Scientist: The target is a bacterial plasmid stabilization protein: MGRGSATAPGGIPRGPRPRSSGGRSTRESGTTFPVIPITYHEAAETELLNEIGYLELRAPGLGRRFYVEVRRAERLIAQFPESAEEIRPGIRKRILRKFRYSLIYSREADSVLILAVAHHSRRPEYWVGRVRNNDKETKGGA

The starting antibody Fv, numbered sequentially along each chain, is: VH: EVQLQQSGTVLARPGASVKMSCEASGYTFIISTLHWVKQRPGQGLEWIGAIFHPNGRTSYIQKFKGKAKLTAVTSTTSVYMELSSLTNEDSAVYYCTLVDFFSDAMYWGQGTLVTVSA VL: EIVLTQSPVTLSVTPGDSVSLSCRASRDVSNYLHWFQQTSHESPRLLIKYADQLESGIPSRFSGSGSGTDFTLSINSVETEDFGMYFCQQPKEYPLTFGGGTKLEIK

Computed backbone of the complex, before any changes:
């Protein structure tokens, strides 16, 4: 991740396609350890950038505020991966504060995979094609 | 140091189109918004529109919808503006500016002079 | 569209004078107002962002104040390099808009 690639490891998409993304402080309530890595499905990375751009061009700075809230939600997921509402077996939804979006994610063996950055007006489960089958993803879901 | 380099002076005839460029050096185009601003000789600044570089999404002031077209190539630091159906009123200096998404630091290009004459 | 009205249109002063430039917005923009300087034949440069935040590298003789609809740029003890045009801009909402400018000229 480059310097301007604000969130490559945790916020900006890093799917199998070259997209860069920078980190934030992990100190939210003191010392919680360990913290599970967050990764993004390629389509979710694309959604993140598209929604940031949409919001930023609706009002200056709005995309940045959205991004800050996405990063906050990621930290909560990394710290408490089973606290969000389970909407399908193994798949959870974290509602963002202040924005009509949710992060849809699955718990993987070593990480959390963000499946979608979903606006609340989208068709429920439009992201279902991104869910990996047993054991491991075997099809392109990008 | 961040610098915005704009393409050179354009002489054009009425009715033609012109495409001008703005290229950043010393800056990684990861997340930024670029804006274009018009200044006619001896006059003030007029905002044309903006482009969110990572995905090419744009916003324009109504006067320039259909007149200006902003594009970006996401794999480079280059942004473009095309002006169509040129008239004498389009003779101006056109500036590009870059606003860093996180810091709000602002950078200005040197301007591109467009002269439209018969 | 938010209209910004700057006054006066022209200020003629002697170096060393202190001056204030006004910008009035047609609607509440909170603290979302920037000030730019443009000296002859150069690109504008940002002086003040968000009404009162001095941009890095700008001399401390420049300051901004105001909120809502009425804003002021102040220059304490004008220096010869300060002569030129000054524009306000609102970054609160699209379309972004500029004021018509105030020309600061030597008397």
């Amino acid at each position: 991740m480059g310097r301007g690639s604000a969130t490559a490891p945790g916020g900006i998409p890093r799917g199998p396609r070259p997209r860069s993304s920078g980190g934030r402080s992990t100190r939210e309530s003191g010392t919680t350890f360990p913290v599970i890595p967050i990764t993004y499905h390629e389509a979710a990375e694309t959604e993140l950038l598209n929604e940031i751009g949409y919001l930023e061009l609706r009002a200056p700075g709005l995309g940045r505020r959205f991004y800050v809230e996405v990063r906050r939600a990621e930290r909560l997921i990394a710290q408490f991966p089973e606290s969000a509402e389970e909407i399908r077996p193994g798949i959870r939804k974290r509602i963002l504060r202040k924005f009509r979006y949710s992060l849809i994610y699955s718990r993987e063996a070593d990480s959390v995979l963000i499946l979608a950055v979903a606006h609340h007006s989208r068709r429920p489960e439009y992201w279902v094609g991104r869910v990996r089958n047993n054991d491991k993803e075997t099809k392109g879901g990008a | 140091e961040v610098q915005l380099q704009q393409s050179g002076t354009v002489l054009a005839r009425p009715g033609a189109s012109v495409k001008m460029s703005c290229e950043a050096s010393g800056y990684t185009f990861i997340i930024s918004t670029l804006h274009w601003v018009k200044q006619r000789p001896g006059q003030g600044l007029e905002w044309i529109g903006a482009i969110f570089h990572p995905n090419g999404r744009t916003s324009y002031i109504q006067k320039f919808k259909g007149k200006a077209k902003l594009t970006a190539v996401t794999s480079t630091t280059s942004v473009y503006m095309e002006l169509s159906s040129l008239t004498n009123e389009d003779s101006a200096v056109y500036y590009c500016t870059l606003v860093d998404f996180f810091s709000d630091a602002m950078y200005w290009g040197q301007g591109t002079l467009v002269t439209v004459s018969a | 569209e938010i209209v910004l009205t700057q006054s006066p249109v022209t200020l003629s002063v002697t170096p060393g004078d202190s001056v204030s430039l006004s910008c009035r917005a047609s609607r509440d923009v909170s603290n979302y107002l920037h000030w730019f300087q443009q000296t002859s034949h150069e690109s504008p440069r940002l002086l003040i962002k968000y009404a009162d935040q001095l941009e890095s590298g700008i001399p401390s003789r420049f300051s901004g104040s105001g909120s809502g609809t009425d804003f002021t740029l102040s220059i304490n003890s004008v220096e010869t390099e300060d002569f030129g045009m000054y524009f306000c801009q609102q970054p609160k909402e699209y379309p972004l808009t500029f004021g018509g400018g105030t020309k600061l000229e030597i008397k």

The structures and binding effects discussed here, however believable, are computed rather than measured.

Do heavy I30→L, F52→L and F102→Y together strengthen the binder's hold on the target?

Colleague: No, predicted binding gets much weaker. Heavy position 52, in CDR-H2, keeps target I52 and G53 but loses L57. In CDR-H3, heavy Y102 meets target P16, giving up the phenylalanine's contact with Y67 and backbone hydrogen bond to R64. Heavy position 30 has no steady contact either way. This design cannot apportion the blame, and the starting sequence remains the working design.

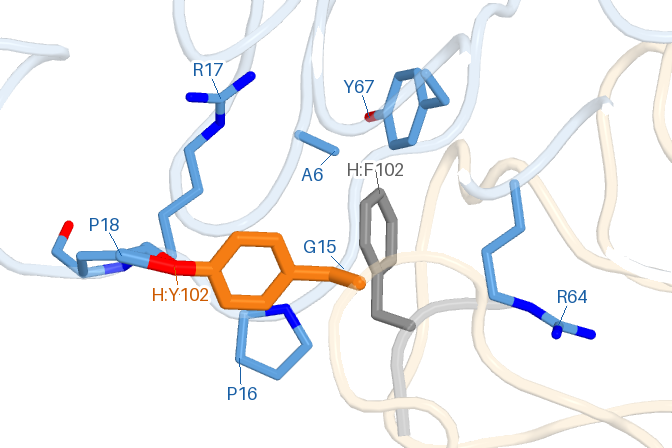
Heavy F102→Y near target P16, R64 and Y67, with the old side chain gray, the new one orange and target residues blue. Here and below, any dashes link polar atoms that lie close in one sampled model; the description keeps to bonds found in a majority of the models.

Scientist: Is it true that heavy T33→L, F101→L and S103→T would leave binding unaffected?

Colleague: Yes, essentially, in the prediction. Heavy F101 touches target I52, E56, G63, R64 and Y67, whereas leucine keeps only E56. Heavy L33, in CDR-H1, settles against target L57, and heavy position 103 stays out of contact. The new contact might offset the losses, but that is uncertain. None is kept.

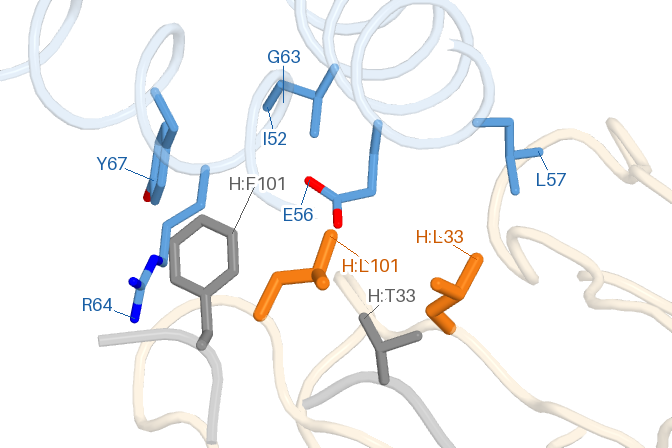
Heavy F101→L and T33→L with target I52, E56, L57, R64 and Y67.

Scientist: Comment on whether heavy T33→G favours or disfavours binding.

Colleague: It disfavours predicted binding and is dropped. Threonine only grazes target E56 and L57, but with glycine even that goes, the binder shifts and heavy F101 loses E56, though contacts form elsewhere. A side chain here may help support the surrounding loops.

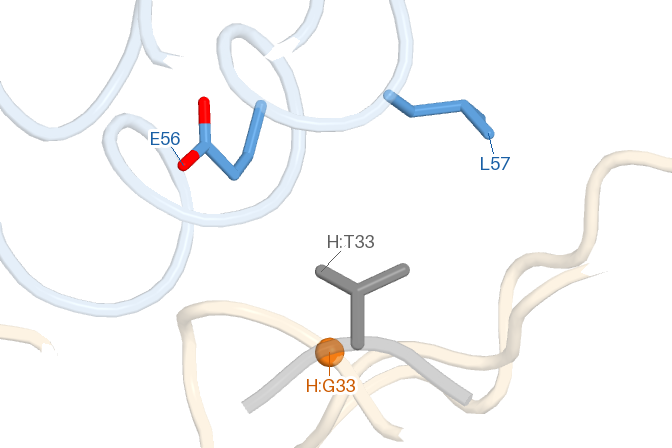
Heavy T33→G beside target E56 and L57.

Scientist: Can you tell me whether heavy I30→A improves or worsens binding?

Colleague: Neither; it looks neutral in the model. Neither side chain makes steady contact from this CDR-H1 position, so trimming it probably costs little. The working design stays as it is.

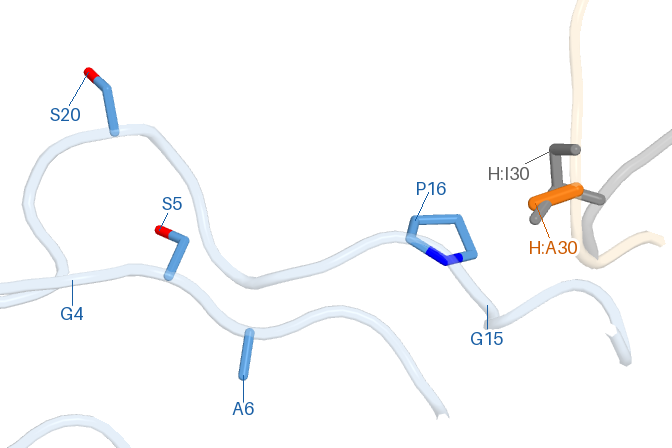
Heavy I30→A near target S5, A6, G15 and P16.

Scientist: Does heavy F52→L alone strengthen the hold?

Colleague: No, predicted binding falls sharply. The phenylalanine lies across target I52, G53 and L57, while leucine retains only G53, and heavy F101 loses target Y67. Glycine leaves an open patch on a helix, which a flat ring probably covers better than a branched side chain. This substitution could by itself account for the earlier combination's drop. Heavy F52 stays.

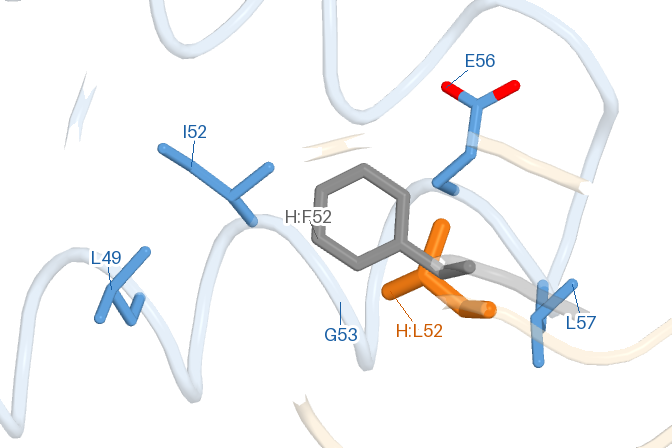
Heavy F52→L against target I52, G53 and L57.

Scientist: Is it true that light Y94→F would leave binding unaffected?

Colleague: Yes, the computed binding hardly moves. Both rings reach from CDR-L3 to target L57, A59 and P60, at the end of the helix, and phenylalanine adds R58. The hydroxyl appears dispensable here, but the working design keeps tyrosine.

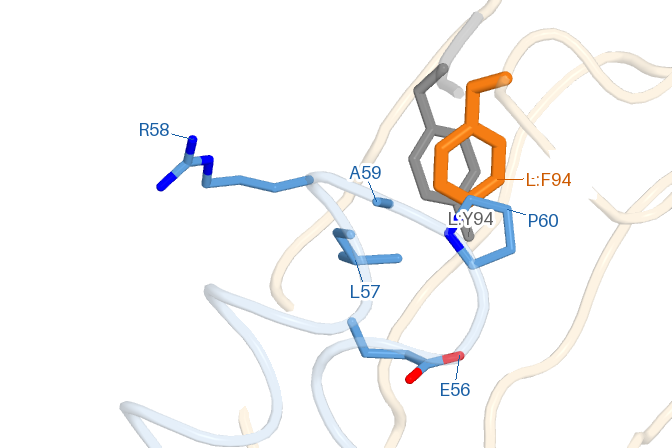
Light Y94→F alongside target L57, R58, A59 and P60.

Scientist: Comment on whether heavy V99→Y favours or disfavours binding.

Colleague: It favours predicted binding. Valine has no steady contact, whereas tyrosine reaches from CDR-H3 to target R64, plausibly because an aromatic ring makes a good surface for arginine. Heavy I31 also gains target Y67, and light Y94 hydrogen-bonds to the backbone of target E56, although heavy F52 loses target L57 and heavy F102 loosens from Y67. Heavy Y99 joins the working design.

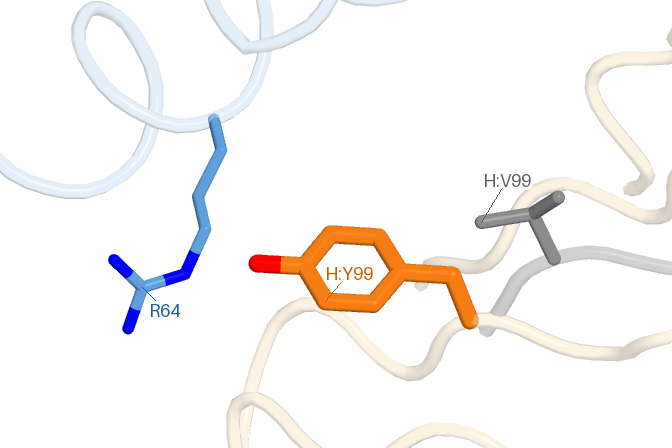
Heavy V99→Y next to target R64.

Scientist: Can you tell me whether heavy I31→G improves or worsens binding?

Colleague: It worsens it in the prediction. This CDR-H1 isoleucine sits against target L49, I52 and Y67, a hydrophobic patch that glycine cannot fill. The binder shifts, with heavy F52 losing target I52 and heavy Y99 losing R64, so the isoleucine may also help seat other residues. It is retained.

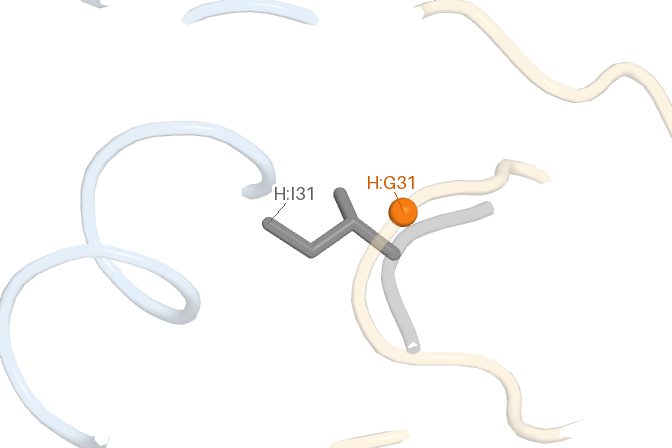
Heavy I31→G, with the old binder laid onto the new pose and no target residue near enough to draw.

Scientist: Does heavy F102→R strengthen the hold?

Colleague: Yes, it is predicted to strengthen binding. In the working design, the phenylalanine only brushes target R64, Y67 and R71. Arginine rests against Y67, and heavy N55 regains a hydrogen bond to the backbone of target L49. A long, flexible side chain may fit better here, though the contacts do not show that its charge matters. Heavy R102 is carried forward.

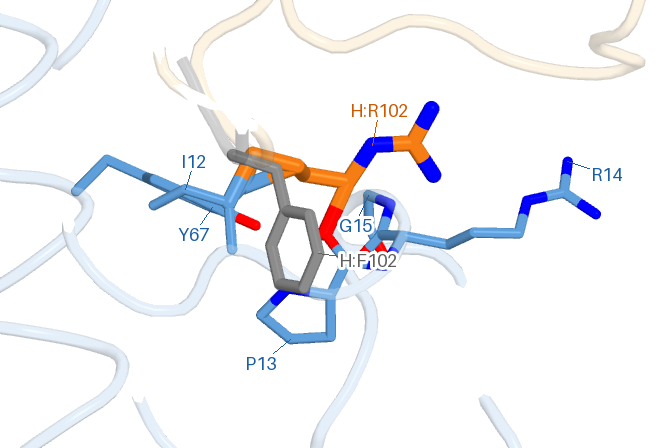
Heavy F102→R near target P13, R14 and Y67, with the old binder laid onto the new pose.

Scientist: Is it true that heavy T28→D, F29→M and S103→F would leave binding unaffected?

Colleague: No, binding is expected to drop steeply. None of the original residues has steady contact, and only heavy D28 gains one, a salt bridge to target R14. Meanwhile heavy Y99 loses target R64, and heavy F101 loses target I52 and G63. The bridge seems poor compensation for disturbing CDR-H3, though no single substitution can be blamed. All are discarded.

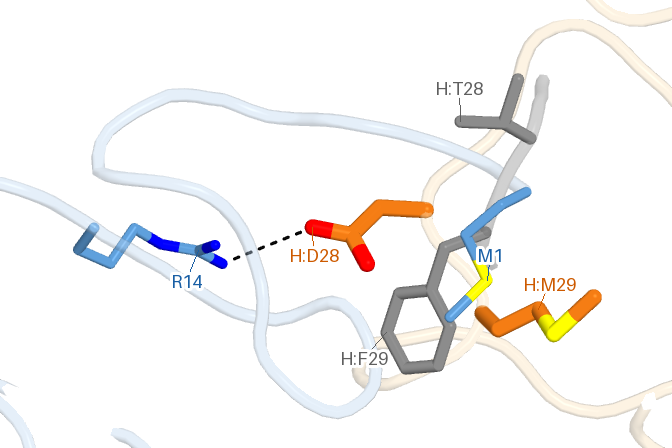
Heavy F29→M and T28→D with target M1 and R14, the old binder laid onto the new pose.

Scientist: Comment on whether heavy A105→D favours or disfavours binding.

Colleague: It does neither in the model. This CDR-H3 position has no steady contact before or after, so the added charge apparently finds no partner on the target. The working design is unchanged.

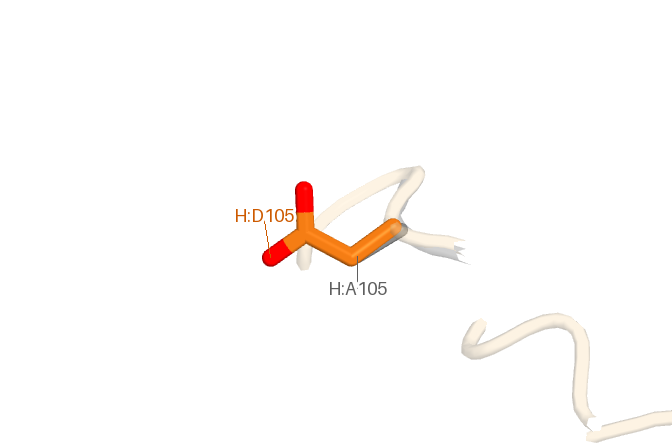
Heavy A105→D, with no target residue close enough to draw.

Scientist: Can you tell me whether heavy F29→L and N55→D, with light L96→Y, improve or worsen binding?

Colleague: They worsen predicted binding and are not kept. Heavy N55, in CDR-H2, hydrogen-bonds to target N50 and the backbone of L49, while aspartate merely skims them, perhaps because it lacks the amide's hydrogen donor. Light position 96 keeps target P60, but light Y94 loses target R58 and A59. Heavy position 29 stays out of contact. Either disturbed site could contribute.

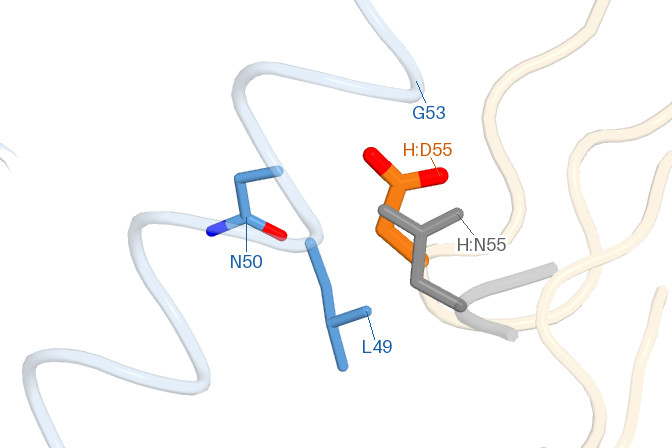
Heavy N55→D beside target L49, N50 and G53.

Scientist: Does heavy R102→Y strengthen the hold?

Colleague: No, predicted binding stays roughly where it was. Tyrosine trades target Y67 for R14, G15 and R71. CDR-H1 picks up contacts along the target's N-terminal loop, while heavy N55 loses its bond to target L49. A positive charge therefore seems unnecessary at heavy position 102, but the working design keeps arginine.

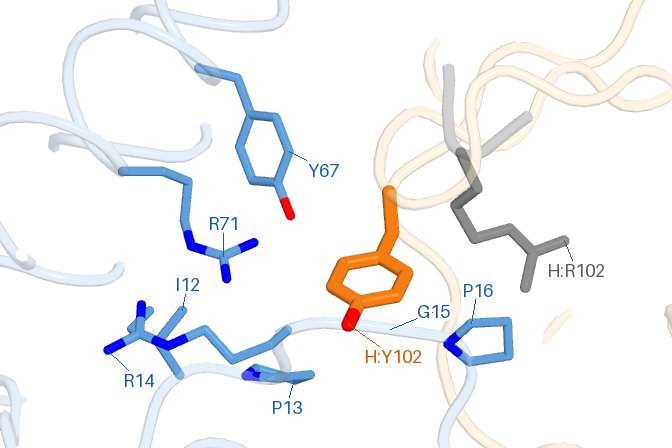
Heavy R102→Y among target R14, G15, Y67 and R71.

Scientist: Is it true that heavy F52→N would leave binding unaffected?

Colleague: No, the model shows a large drop. Asparagine touches target G53 and L57 but loses I52. Heavy N55 also loses its hydrogen bonds, and heavy I31 leaves target Y67. A small polar side chain seems no better than leucine at replacing the ring, so heavy F52 stays.

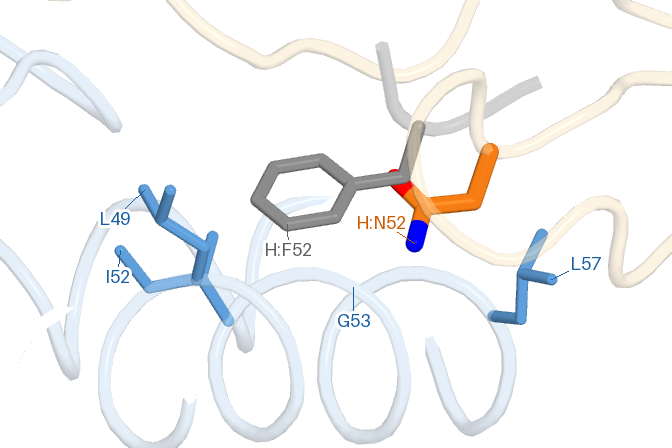
Heavy F52→N facing target I52, G53 and L57.

Scientist: Comment on whether heavy I31→H and R102→V, with light K92→S, favour or disfavour binding.

Colleague: They strongly disfavour predicted binding. Both heavy positions keep target Y67, and histidine even adds a hydrogen bond to it. Light position 92 only grazes target P60 either way. However, heavy Y99 loses target R64, heavy F101 loses G63, and heavy R57 loses G53. Those losses may outweigh the new bond, but the cause is not isolated. None is adopted.

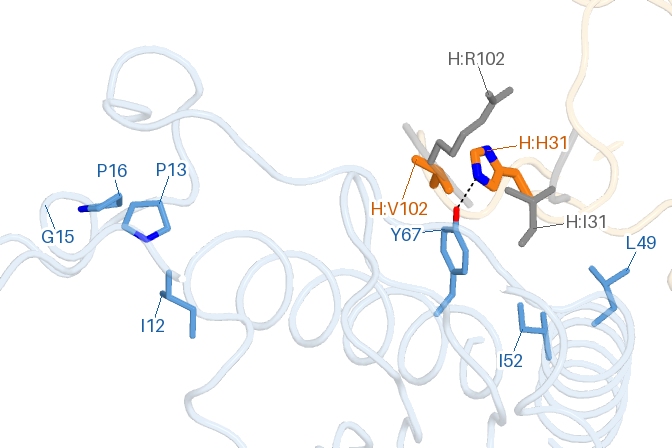
Heavy R102→V and I31→H around target L49, I52 and Y67.

Scientist: Can you tell me whether heavy N55→T and R57→Q, with light P91→V, improve or worsen binding?

Colleague: They improve it in the prediction. Heavy T55 nestles against target L49 and N50 in place of asparagine's hydrogen bonds. Heavy Q57 gives up arginine's contacts with target Y54 and L57, keeps G53, and hydrogen-bonds to the backbone of N50. Light position 91 still only brushes target P60. The neutral pair may fit this helix more closely, but credit belongs to the set, and all three enter the working design.

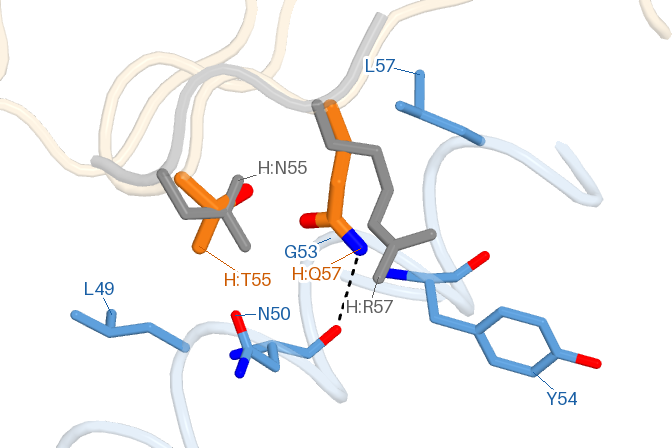
Heavy R57→Q and N55→T along target L49, N50, G53, Y54 and L57.

Scientist: Does heavy F52→L strengthen the hold with these new neighbours?

Colleague: No, predicted binding gets far weaker. Leucine keeps target G53 and touches E56 but loses I52, while heavy T55 and Q57 both let go of target N50. The ring probably helps position CDR-H2 as a whole, and it stays.

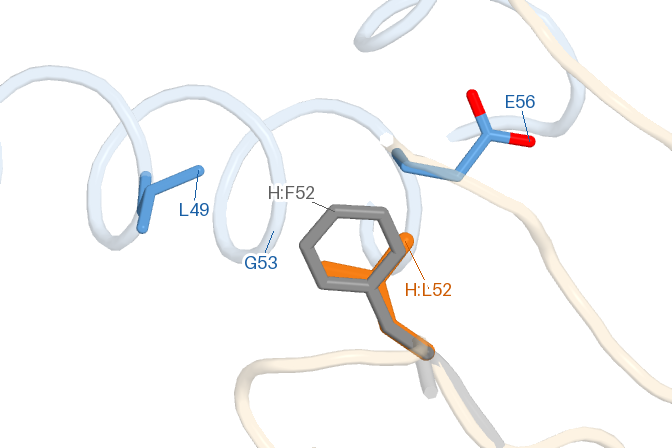
Heavy F52→L near target L49, G53 and E56, with the old binder laid onto the new pose.

Scientist: Which design comes out best overall?

Colleague: The one carrying heavy N55→T, R57→Q, V99→Y and F102→R, plus light P91→V. It is predicted to bind far better than the start, with a confidently modelled interface. Its sequence is: VH: EVQLQQSGTVLARPGASVKMSCEASGYTFIISTLHWVKQRPGQGLEWIGAIFHPTGQTSYIQKFKGKAKLTAVTSTTSVYMELSSLTNEDSAVYYCTLYDFRSDAMYWGQGTLVTVSA VL: EIVLTQSPVTLSVTPGDSVSLSCRASRDVSNYLHWFQQTSHESPRLLIKYADQLESGIPSRFSGSGSGTDFTLSINSVETEDFGMYFCQQVKEYPLTFGGGTKLEIK

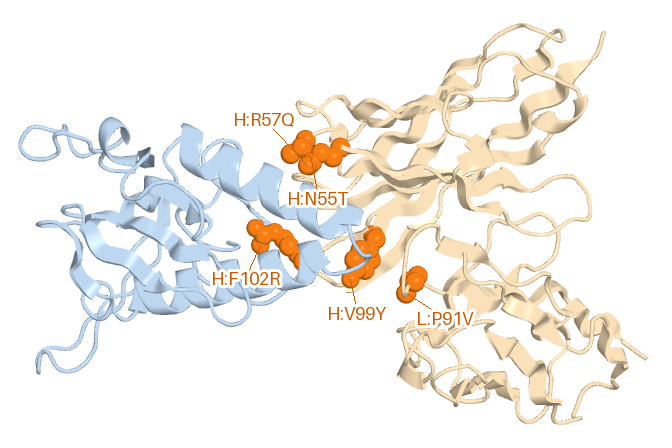
The whole final complex, with the target pale blue, the binder pale orange and side chains that differ from the start as orange spheres.

Scientist: What does this target want from a binder?

Colleague: The predictions favour covering the helical surface from target L49 to Y67. The clearest preference is phenylalanine at heavy 52, over target I52 and G53. They also favour a hydrophobic side chain at heavy 31 near target Y67, tyrosine at heavy 99 against target R64, and arginine or tyrosine at heavy 102. Heavy T55 and Q57 appear to suit target L49 and N50, though their benefit is seen only alongside light V91.

Heavy F101 spans both target helices, yet leucine is tolerated there in one combination. Light 94 accepts either tyrosine or phenylalanine against target L57 to P60.

The predictions argue against leucine or asparagine at heavy 52 and glycine at heavy 31 or 33. They also give little reason to pursue a new salt bridge or hydrogen bond when it comes with CDR-H3 loosening around target G63 and R64.